How do you grip a mostly helical surface where greasy side chains sit right beside charged ones? That was the problem posed by the DUF4286 domain-containing protein from Cytophagia, whose site mixed aromatic rings and small alanines with arginines and acids.

The target had this sequence: MILYNTTYSVADEVAADWLRWMKRFFLPAVMATELPVSHKILRLLTELDNGGTTYSVQLDFTTMADYAAYQQYHADALRERIQHRFGNQFISFDTLLEEA

The starting binder was this nanobody: EVQLVESGGGLVQPGGSLTLSCAASGFTRIPFLMAWYRQAPGKKRELVAGILVNGVTDYMDSVKGRFTISRDNAKNSVYLQMNSLRAEDTAVYYCAAEVTGKYLNEEYWGQGTLVTVSS

Predicted structure:
């Protein structure tokens, strides 16, 4: 199982709207690619007082090949949708993980 | 061949209404996303409204409560009901559709229909 994690720091003013949009619009679009097998959104409880609300958006892939196909065919378009909707109101970084 | 053809544009007074329609042909899969974009002269094209195959919608802030997007999945048609039109809504409106699969992400565009809101 391959875990693709994106950590988002979202401006407090839009965090509720960001979360609602992610659940209602973005994640259905991600799952329509048929490549991730599951997803989860988590909120960071131990905030470092960095001026935003932190979320982890996690996608599980059965294989590296499915992850690679997601990156090749879909990831840029999906990333652009977040950027278009919330542009200067968040920052993010990705980590790719495997069960140990 | 996939084709998207917009219709319903025209000249309308402020406060008026228009319905845009997008007729689609040539799709072998139901588009996951259908959307309306607009572009005013000298400005970047912007997403006005989108609708997923399951009926979930999203709107840009300036049109919320005034515009309604809908779709007919059997016809692969999408519609934009525009109410309470303002001068700043003047633009060429484009229909777009996205077809998604494991190894496929294809985006299709119509030719556009002009909406002019003027006294």
């Amino acid at each position: 199982m391959i875990l693709y994690n994106t950590t988002y720091s979202v401006a407090d003013e839009v965090a509720a709207d960001w979360l609602r949009w992610m659940k209602r619009f973005f994640l259905p679009a991600v799952m329509a690619t048929e490549l991730p097998v599951s997803h989860k959104i988590l909120r960071l409880l131990t905030e470092l007082d960095n001026g935003g609300t932190t979320y982890s958006v996690q996608l599980d892939f059965t294989t590296m090949a499915d992850y690679a196909a997601y990156q090749q065919y879909h990831a840029d378009a999906l990333r652009e949708r977040i950027q278009h909707r919330f542009g200067n109101q968040f920052i993010s970084f990705d980590t790719l993980l495997e069960e140990a | 061949e996939v084709q998207l053809v917009e219709s319903g544009g025209g000249l309308v007074q402020p406060g008026g209404s228009l319905t845009l329609s997008c007729a689609a042909s040539g799709f072998t899969r139901i588009p996951f996303l259908m959307a309306w974009y607009r572009q005013a002269p000298g400005k970047k094209r912007e997403l006005v409204a989108g609708i997923l195959v399951n009926g979930v919608t999203d709107y840009m802030d300036s049109v919320k409560g005034r515009f309604t997007i809908s779709r007919d999945n059997a016809k692969n048609s999408v519609y934009l009901q525009m109410n309470s039109l303002r001068a700043e809504d003047t633009a060429v409106y484009y229909c777009a559709a996205e077809v998604t699969g494991k190894y496929l992400n294809e985006e299709y565009w119509g030719q556009g229909t002009l909406v002019t809101v003027s006294s």

All the structures and binding effects here were predicted rather than measured, and they may be mistaken. Numbering runs sequentially along each chain, without an antibody scheme.

At the start, the binder's CDR1 laid Phe32 over target Pro28, Ala29 and Ala32. CDR2 covered target Trp21, Arg24 and Phe25, while CDR3 reached from target Thr33 across to Tyr73 and His74. A script chose mutations in the binder, and each mutant was compared with the current lead, the best design up to that point.

Binding-wise, the Asp58Arg/Thr100Gln mutant was predicted to be severely impaired. In CDR2, Asp58 had rested against target Trp21 and Phe25, hydrogen-bonding to the tryptophan and forming a salt bridge with Arg85. In CDR3, Thr100 had touched target Thr33. The mutant could not be placed reliably, so repulsion between the new arginine and target Arg85 remained only a plausible explanation.

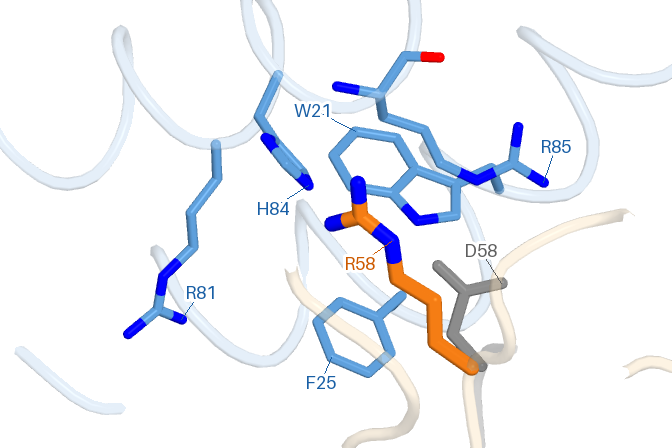
Asp58Arg is laid onto the earlier pose near target Trp21, Phe25 and Arg85, with the old side chain gray, the new one orange and target residues blue. Throughout, dashed lines are the polar contacts of just the one model drawn; a bond that most other predictions lack is treated as absent in the text.

Per the model, Phe32Asn/Asp58Phe/Tyr103Arg probably lowered affinity a great deal. The binder gave up its CDR1 ring at 32, the acid facing target Arg85, and a CDR3 ring that had lain against target Ala69 and Tyr73. Again no trustworthy pose emerged, and the damage could not be apportioned.

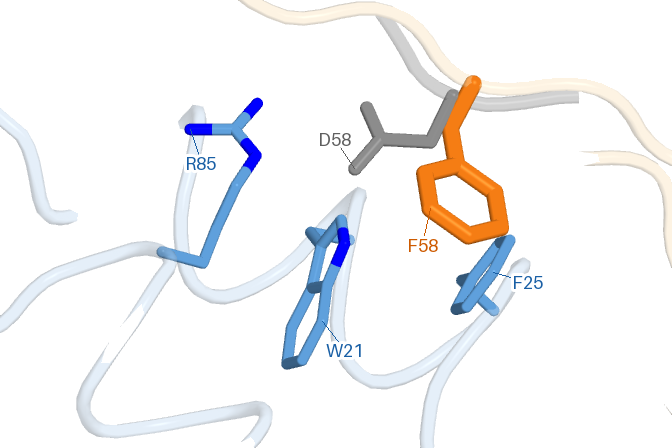
Asp58Phe is overlaid on the earlier pose beside target Trp21, Phe25 and Arg85.

After Lys102Arg/Asn105His, the binder was predicted to bind tighter. In CDR3, Lys102 had leaned on target Glu34 and Leu35, with a backbone hydrogen bond to His74. Arginine kept all that and added a salt bridge to target Asp66 and hydrogen bonds to the backbone of Thr33 and Glu34. Its broad guanidinium group probably suited this acceptor-rich corner. Binder His105 also settled against target Ala77, which asparagine had only grazed, so either mutation could have contributed. This mutant became the current lead.

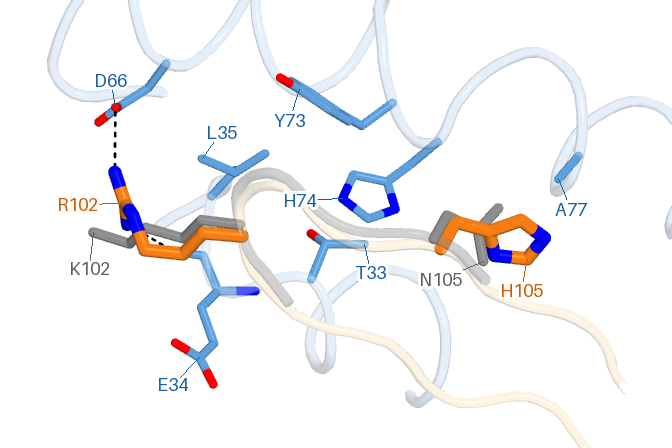
Lys102Arg/Asn105His is shown with target Thr33, Glu34, Leu35, Asp66, His74 and Ala77.

In predicted binding, the Phe32Met/Arg102Ser mutant was impaired. Methionine kept target Ala29 but let go of Pro28 and Ala32. Serine hydrogen-bonded to the backbone of target Thr33 but offered Asp66 no charge, and binder Asp58 lost its packing against target Trp21. Thinner coverage and the missing salt bridge were both reasonable suspects.

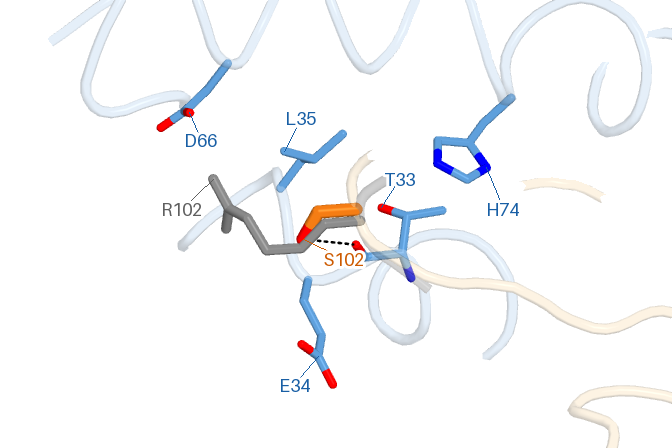
Arg102Ser appears among target Thr33, Glu34, Leu35, Asp66 and His74.

According to the model, Thr57Leu/Arg102Met probably cut affinity sharply. Methionine still lay along target Glu34 and Leu35, but the salt bridge and the bonds to the target's backbone were gone, suggesting that length alone could not replace arginine. Binder position 57 went from brushing target Phe25 to having no stable contact, and may have carried its own cost.

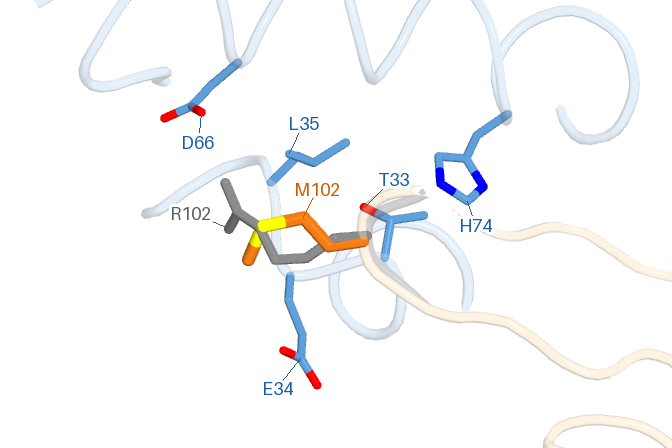
Arg102Met is drawn beside target Glu34, Leu35 and Asp66.

After Thr57Ala/Thr100Ile, the modelled binder likely bound tighter. Where threonine at 100 had touched only target Thr33, isoleucine also covered Ala29 and Ala32, whose methyl groups made natural partners for a branched hydrocarbon. Binder Ala57 stayed at the margin. Elsewhere, binder His105 gained a hydrogen bond to target His74 and packing against His74 and Leu78, although binder Arg102 stopped packing against target Glu34 and framework Leu47 lost a backbone bond to target His84. Isoleucine seemed the likelier contributor, but it was not tested alone. Both mutations went into the current lead.

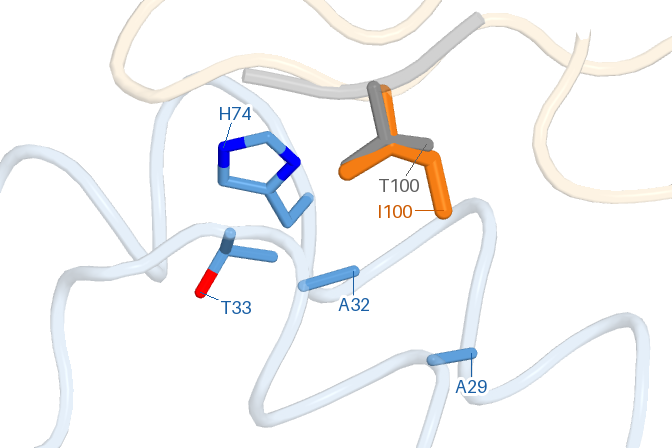
Thr100Ile is shown with target Ala29, Ala32, Thr33 and His74.

Binding-wise, the Val56Thr/Leu104Tyr mutant was computed to be essentially unchanged. In CDR2, threonine leaned on target Arg24 as the similarly shaped valine had, and in CDR3, tyrosine merely skimmed target Tyr73 and His74, like leucine before it. Binder Asp58 lost its hydrogen bond to target Trp21 at no evident cost. Neither mutation was kept.

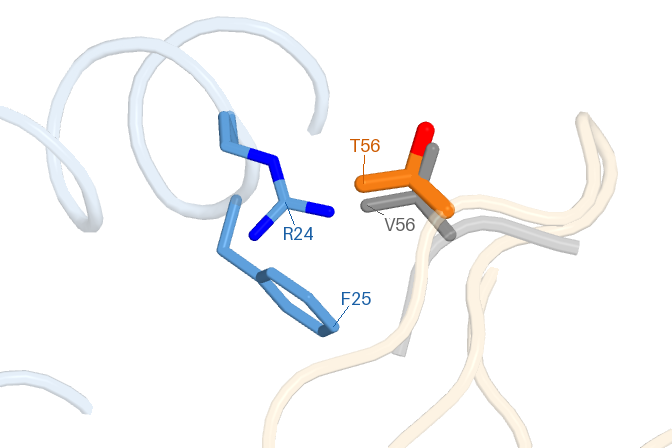
Val56Thr sits beside target Arg24 and Phe25.

Per the model, Asp58Tyr/Arg102Tyr probably lowered affinity drastically. Neutral rings replaced the charged partners of target Arg85 and Asp66. Losing those salt bridges was a likely cause, but the pose was too uncertain to say what the tyrosines did instead.

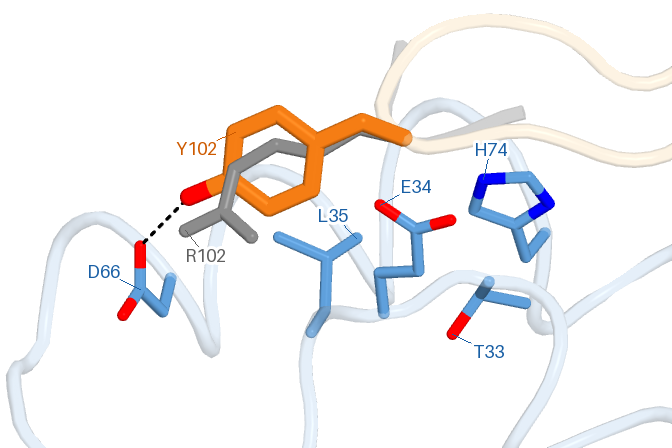
Arg102Tyr is drawn with target Thr33, Glu34, Leu35, Asp66 and His74.

After Ile100Thr/Arg102Lys/Tyr103Arg, the binder was expected to bind more loosely. The return to threonine uncovered target Ala29 and Ala32, and lysine, though still positive, made no bridge to target Asp66. Arginine at 103 kept target Tyr73 but lost Ala69, while binder His105 came away from target His74. The result fitted the earlier gains being undone, without isolating any one mutation.

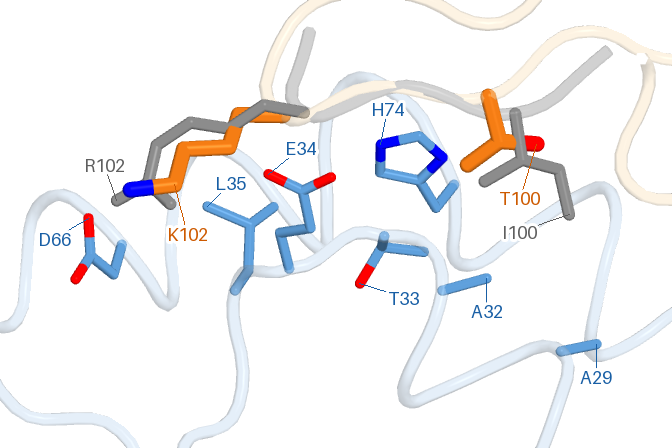
Arg102Lys and Ile100Thr appear with target Ala29, Ala32, Thr33, Glu34 and Asp66.

As for binding, the Asp58Tyr/Tyr103Phe mutant was predicted to be badly impaired. Phenylalanine preserved the packing against target Ala69 and Tyr73. Tyrosine at 58 still met target Trp21 and Phe25, but gave Arg85 a hydrogen bond in place of a salt bridge, and binder Val56 slipped off target Arg24. That pointed toward a need for a small, charged residue at 58.

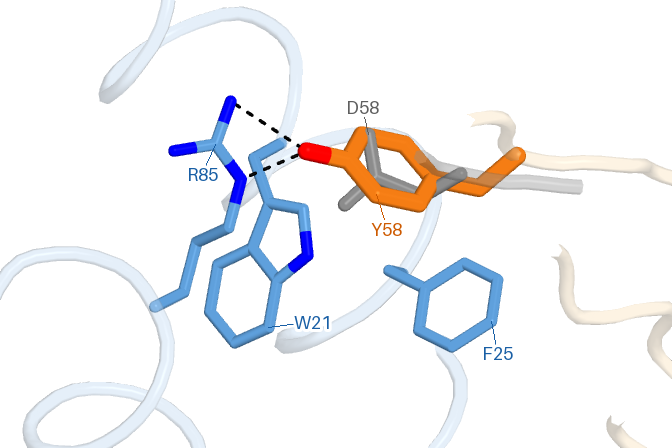
Asp58Tyr is shown against target Trp21, Phe25 and Arg85.

The model indicated that Ile51Trp/Tyr103Trp probably reduced affinity greatly. Tryptophan at 103 had the same partners as tyrosine, target Ala69 and Tyr73. In CDR2, position 51 lost its faint contact with target Phe25; binder Leu33 also left Phe25, and binder Asp58 left target Trp21. The bulk at 51 may have disturbed its neighbours.

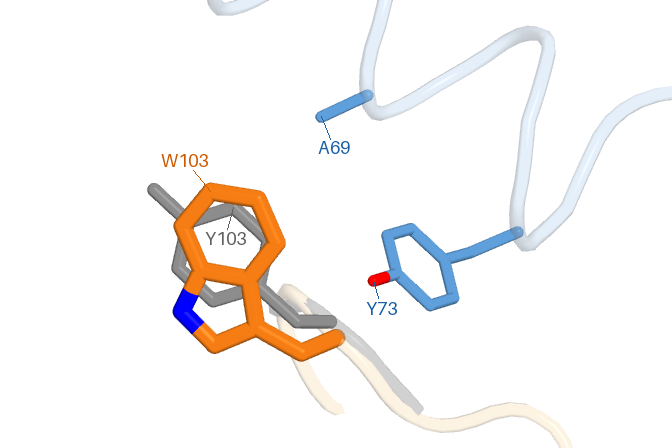
Tyr103Trp lies beside target Ala69 and Tyr73.

After Ile51Glu/Tyr103Trp, the binder was predicted to bind far more loosely. Glutamate grazed target Phe25 as isoleucine had, and tryptophan again met target Ala69 and Tyr73, so the contacts did not explain the drop. Because Tyr103Trp always came with a mutation at 51, their effects could not be separated.

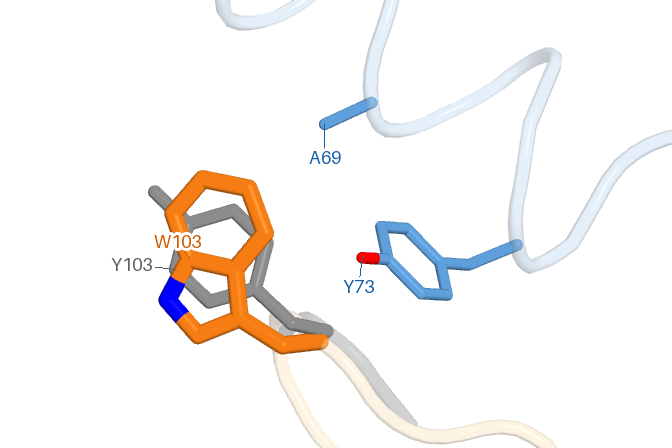
Tyr103Trp in this mutant is drawn with target Ala69 and Tyr73.

Binding-wise, the Ile100Leu/Gly101Asn/Arg102Asn mutant was heavily impaired in the model. Leucine kept only target Ala32, hinting that shape mattered at 100 as well as greasiness. Asparagine at 102 retained the bond to the backbone of target Glu34 but lost Leu35 and Asp66. Binder position 101 held its backbone bond to target His74 regardless of the new side chain.

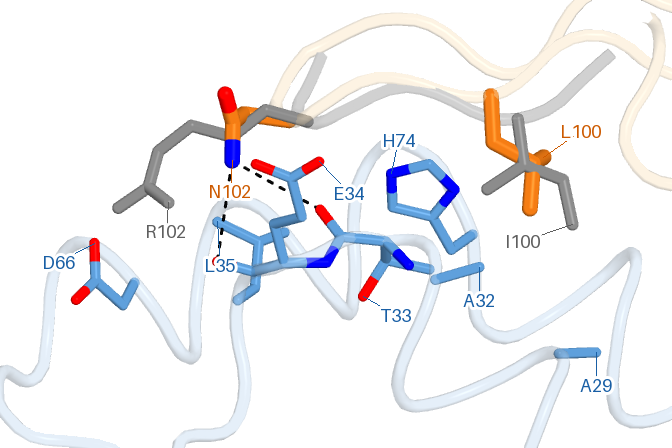
Arg102Asn and Ile100Leu are shown with target Ala29, Ala32, Thr33, Leu35 and Asp66.

Per the model, Leu52Glu/Val56Tyr/Gly101His probably lowered affinity. Glutamate stayed against target Phe25, tyrosine touched both target Arg24 and Phe25, and histidine kept the backbone bond to target His74. With no contact lost, one possible cause was the price of pulling a carboxylate from water to sit on an aromatic ring where leucine had been.

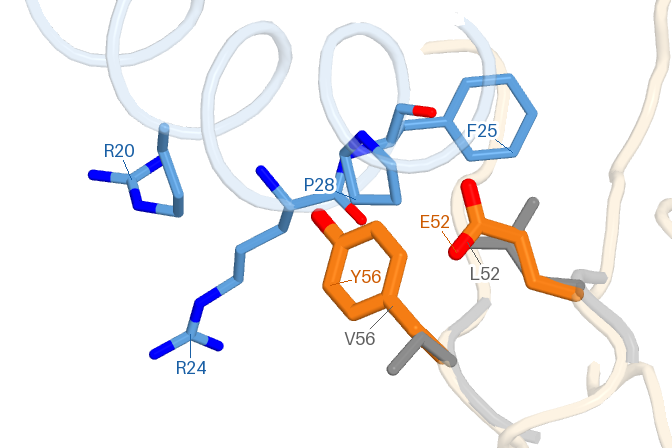
Leu52Glu and Val56Tyr appear near target Arg20, Arg24, Phe25 and Pro28.

After Phe32Ile/Leu33Phe/Asp58Trp, the modelled binder likely bound much more loosely. Isoleucine reached target Ala32 but neither Pro28 nor Ala29, while phenylalanine at 33 kept leucine's partners, target Phe25 and Arg81. Tryptophan lay against target Trp21, Phe25 and Arg85 without a salt bridge, and binder Val56 lost target Arg24. Once more, a ring seemed a poor exchange for the acid.

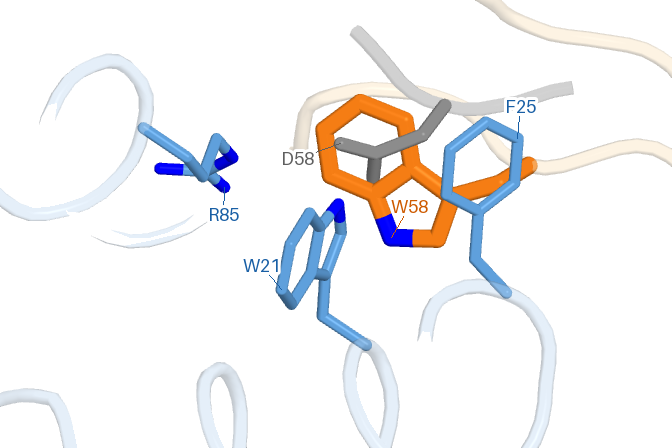
Asp58Trp is drawn among target Trp21, Phe25 and Arg85.

In computed binding, the Val56Trp/Arg102Tyr mutant was strongly impaired. Tryptophan still touched target Arg24, though binder Asp58 lost its hydrogen bond to target Trp21. Tyrosine covered target Glu34 and Leu35, but made neither the bridge to Asp66 nor the bond to the Glu34 backbone, again suggesting that arginine's polar tip mattered.

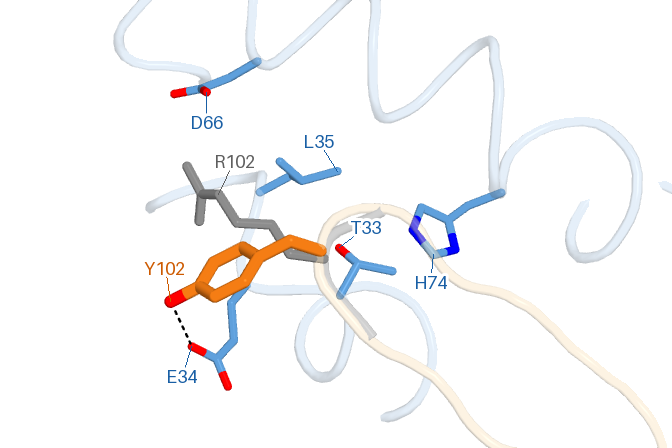
Arg102Tyr sits among target Glu34, Leu35, Asp66 and His74.

By the model's estimate, Leu52Val/His105Ser probably lowered affinity steeply. Valine still reached target Phe25. Serine, however, gave up histidine's hydrogen bond to target His74 and its packing against His74, Ala77 and Leu78, and binder Asp58 lost hold of target Trp21. Shortening both side chains may have loosened CDR2 and CDR3 together.

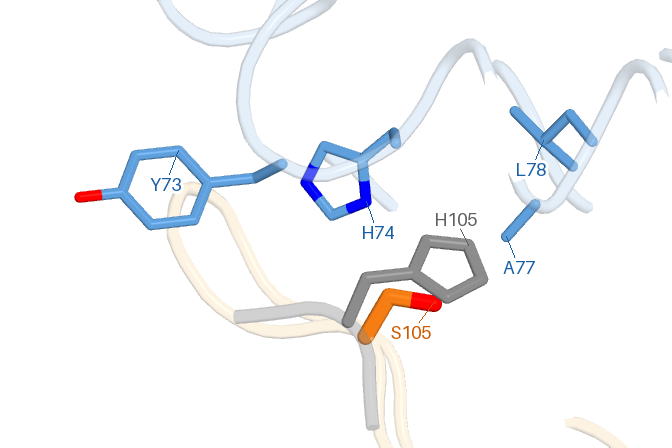
His105Ser is shown with target Tyr73, His74, Ala77 and Leu78.

After Asn54Ser/Gly101Leu/Glu107Leu, the binder was predicted to bind tighter. Neither position 54 in CDR2 nor 107 in CDR3 had a lasting target contact, before or after, and leucine at 101 simply kept the backbone bond to target His74. Binder Leu47 regained its backbone bond to target His84, but otherwise the contacts explained little. Replacing glycine might have stiffened the loop. All three mutations were carried forward.

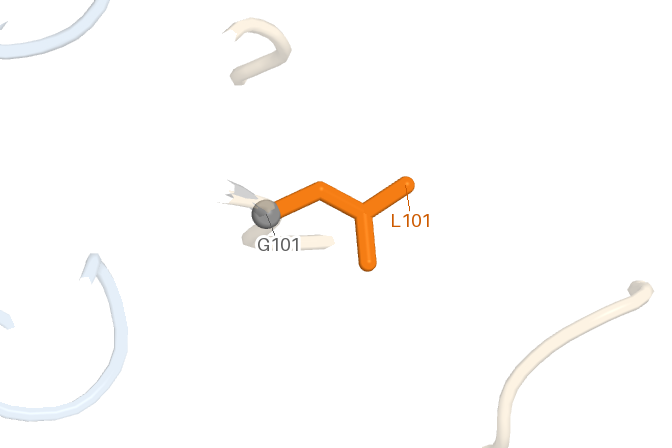
Gly101Leu is shown with no target residue close enough to be drawn.

That mutant was the best design overall, predicted to bind far better than the start, and its interface was modelled with confidence. It carried Asn54Ser/Thr57Ala/Thr100Ile/Gly101Leu/Lys102Arg/Asn105His/Glu107Leu.

Its sequence was: EVQLVESGGGLVQPGGSLTLSCAASGFTRIPFLMAWYRQAPGKKRELVAGILVSGVADYMDSVKGRFTISRDNAKNSVYLQMNSLRAEDTAVYYCAAEVILRYLHELYWGQGTLVTVSS

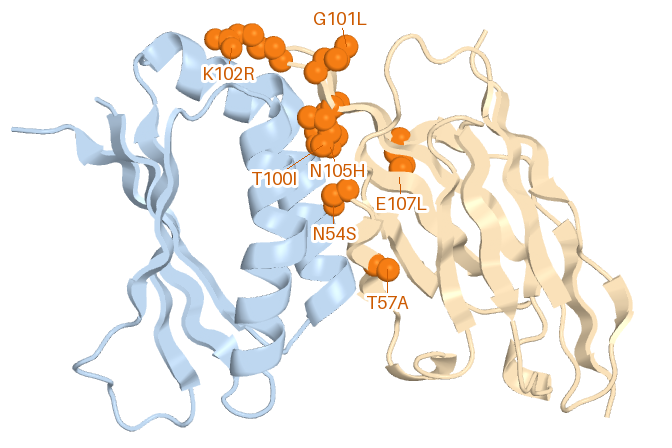
The whole final complex shows the target in pale blue and the binder in pale orange, with side chains that differ from the start as orange spheres.

So what did this target want? The predictions favored well-placed charges amid close nonpolar packing. Binder Asp58 paired with target Arg85, and binder Arg102 with target Asp66 and the nearby loop backbone. Every mutant that replaced either fared worse, though always alongside other mutations. Binder Glu98 also paired with target Arg81, but was never varied.

Around those charges, the predictions favored the binder's aromatic Phe32 and branched Ile100 over the target's Ala29 and Ala32, a nonpolar Leu52 against target Phe25, Tyr103 against target Ala69 and Tyr73, and His105 bonding to target His74 while covering Ala77 and Leu78. Binder position 101 worked through its backbone and had room for leucine, and position 56 tolerated threonine.

The changes to avoid, on these predictions, were trading the charges at binder positions 58 and 102 for rings or other neutral side chains, shrinking the residues at 32 and 105, setting an acid against target Phe25, and replacing binder Ile51 while enlarging Tyr103.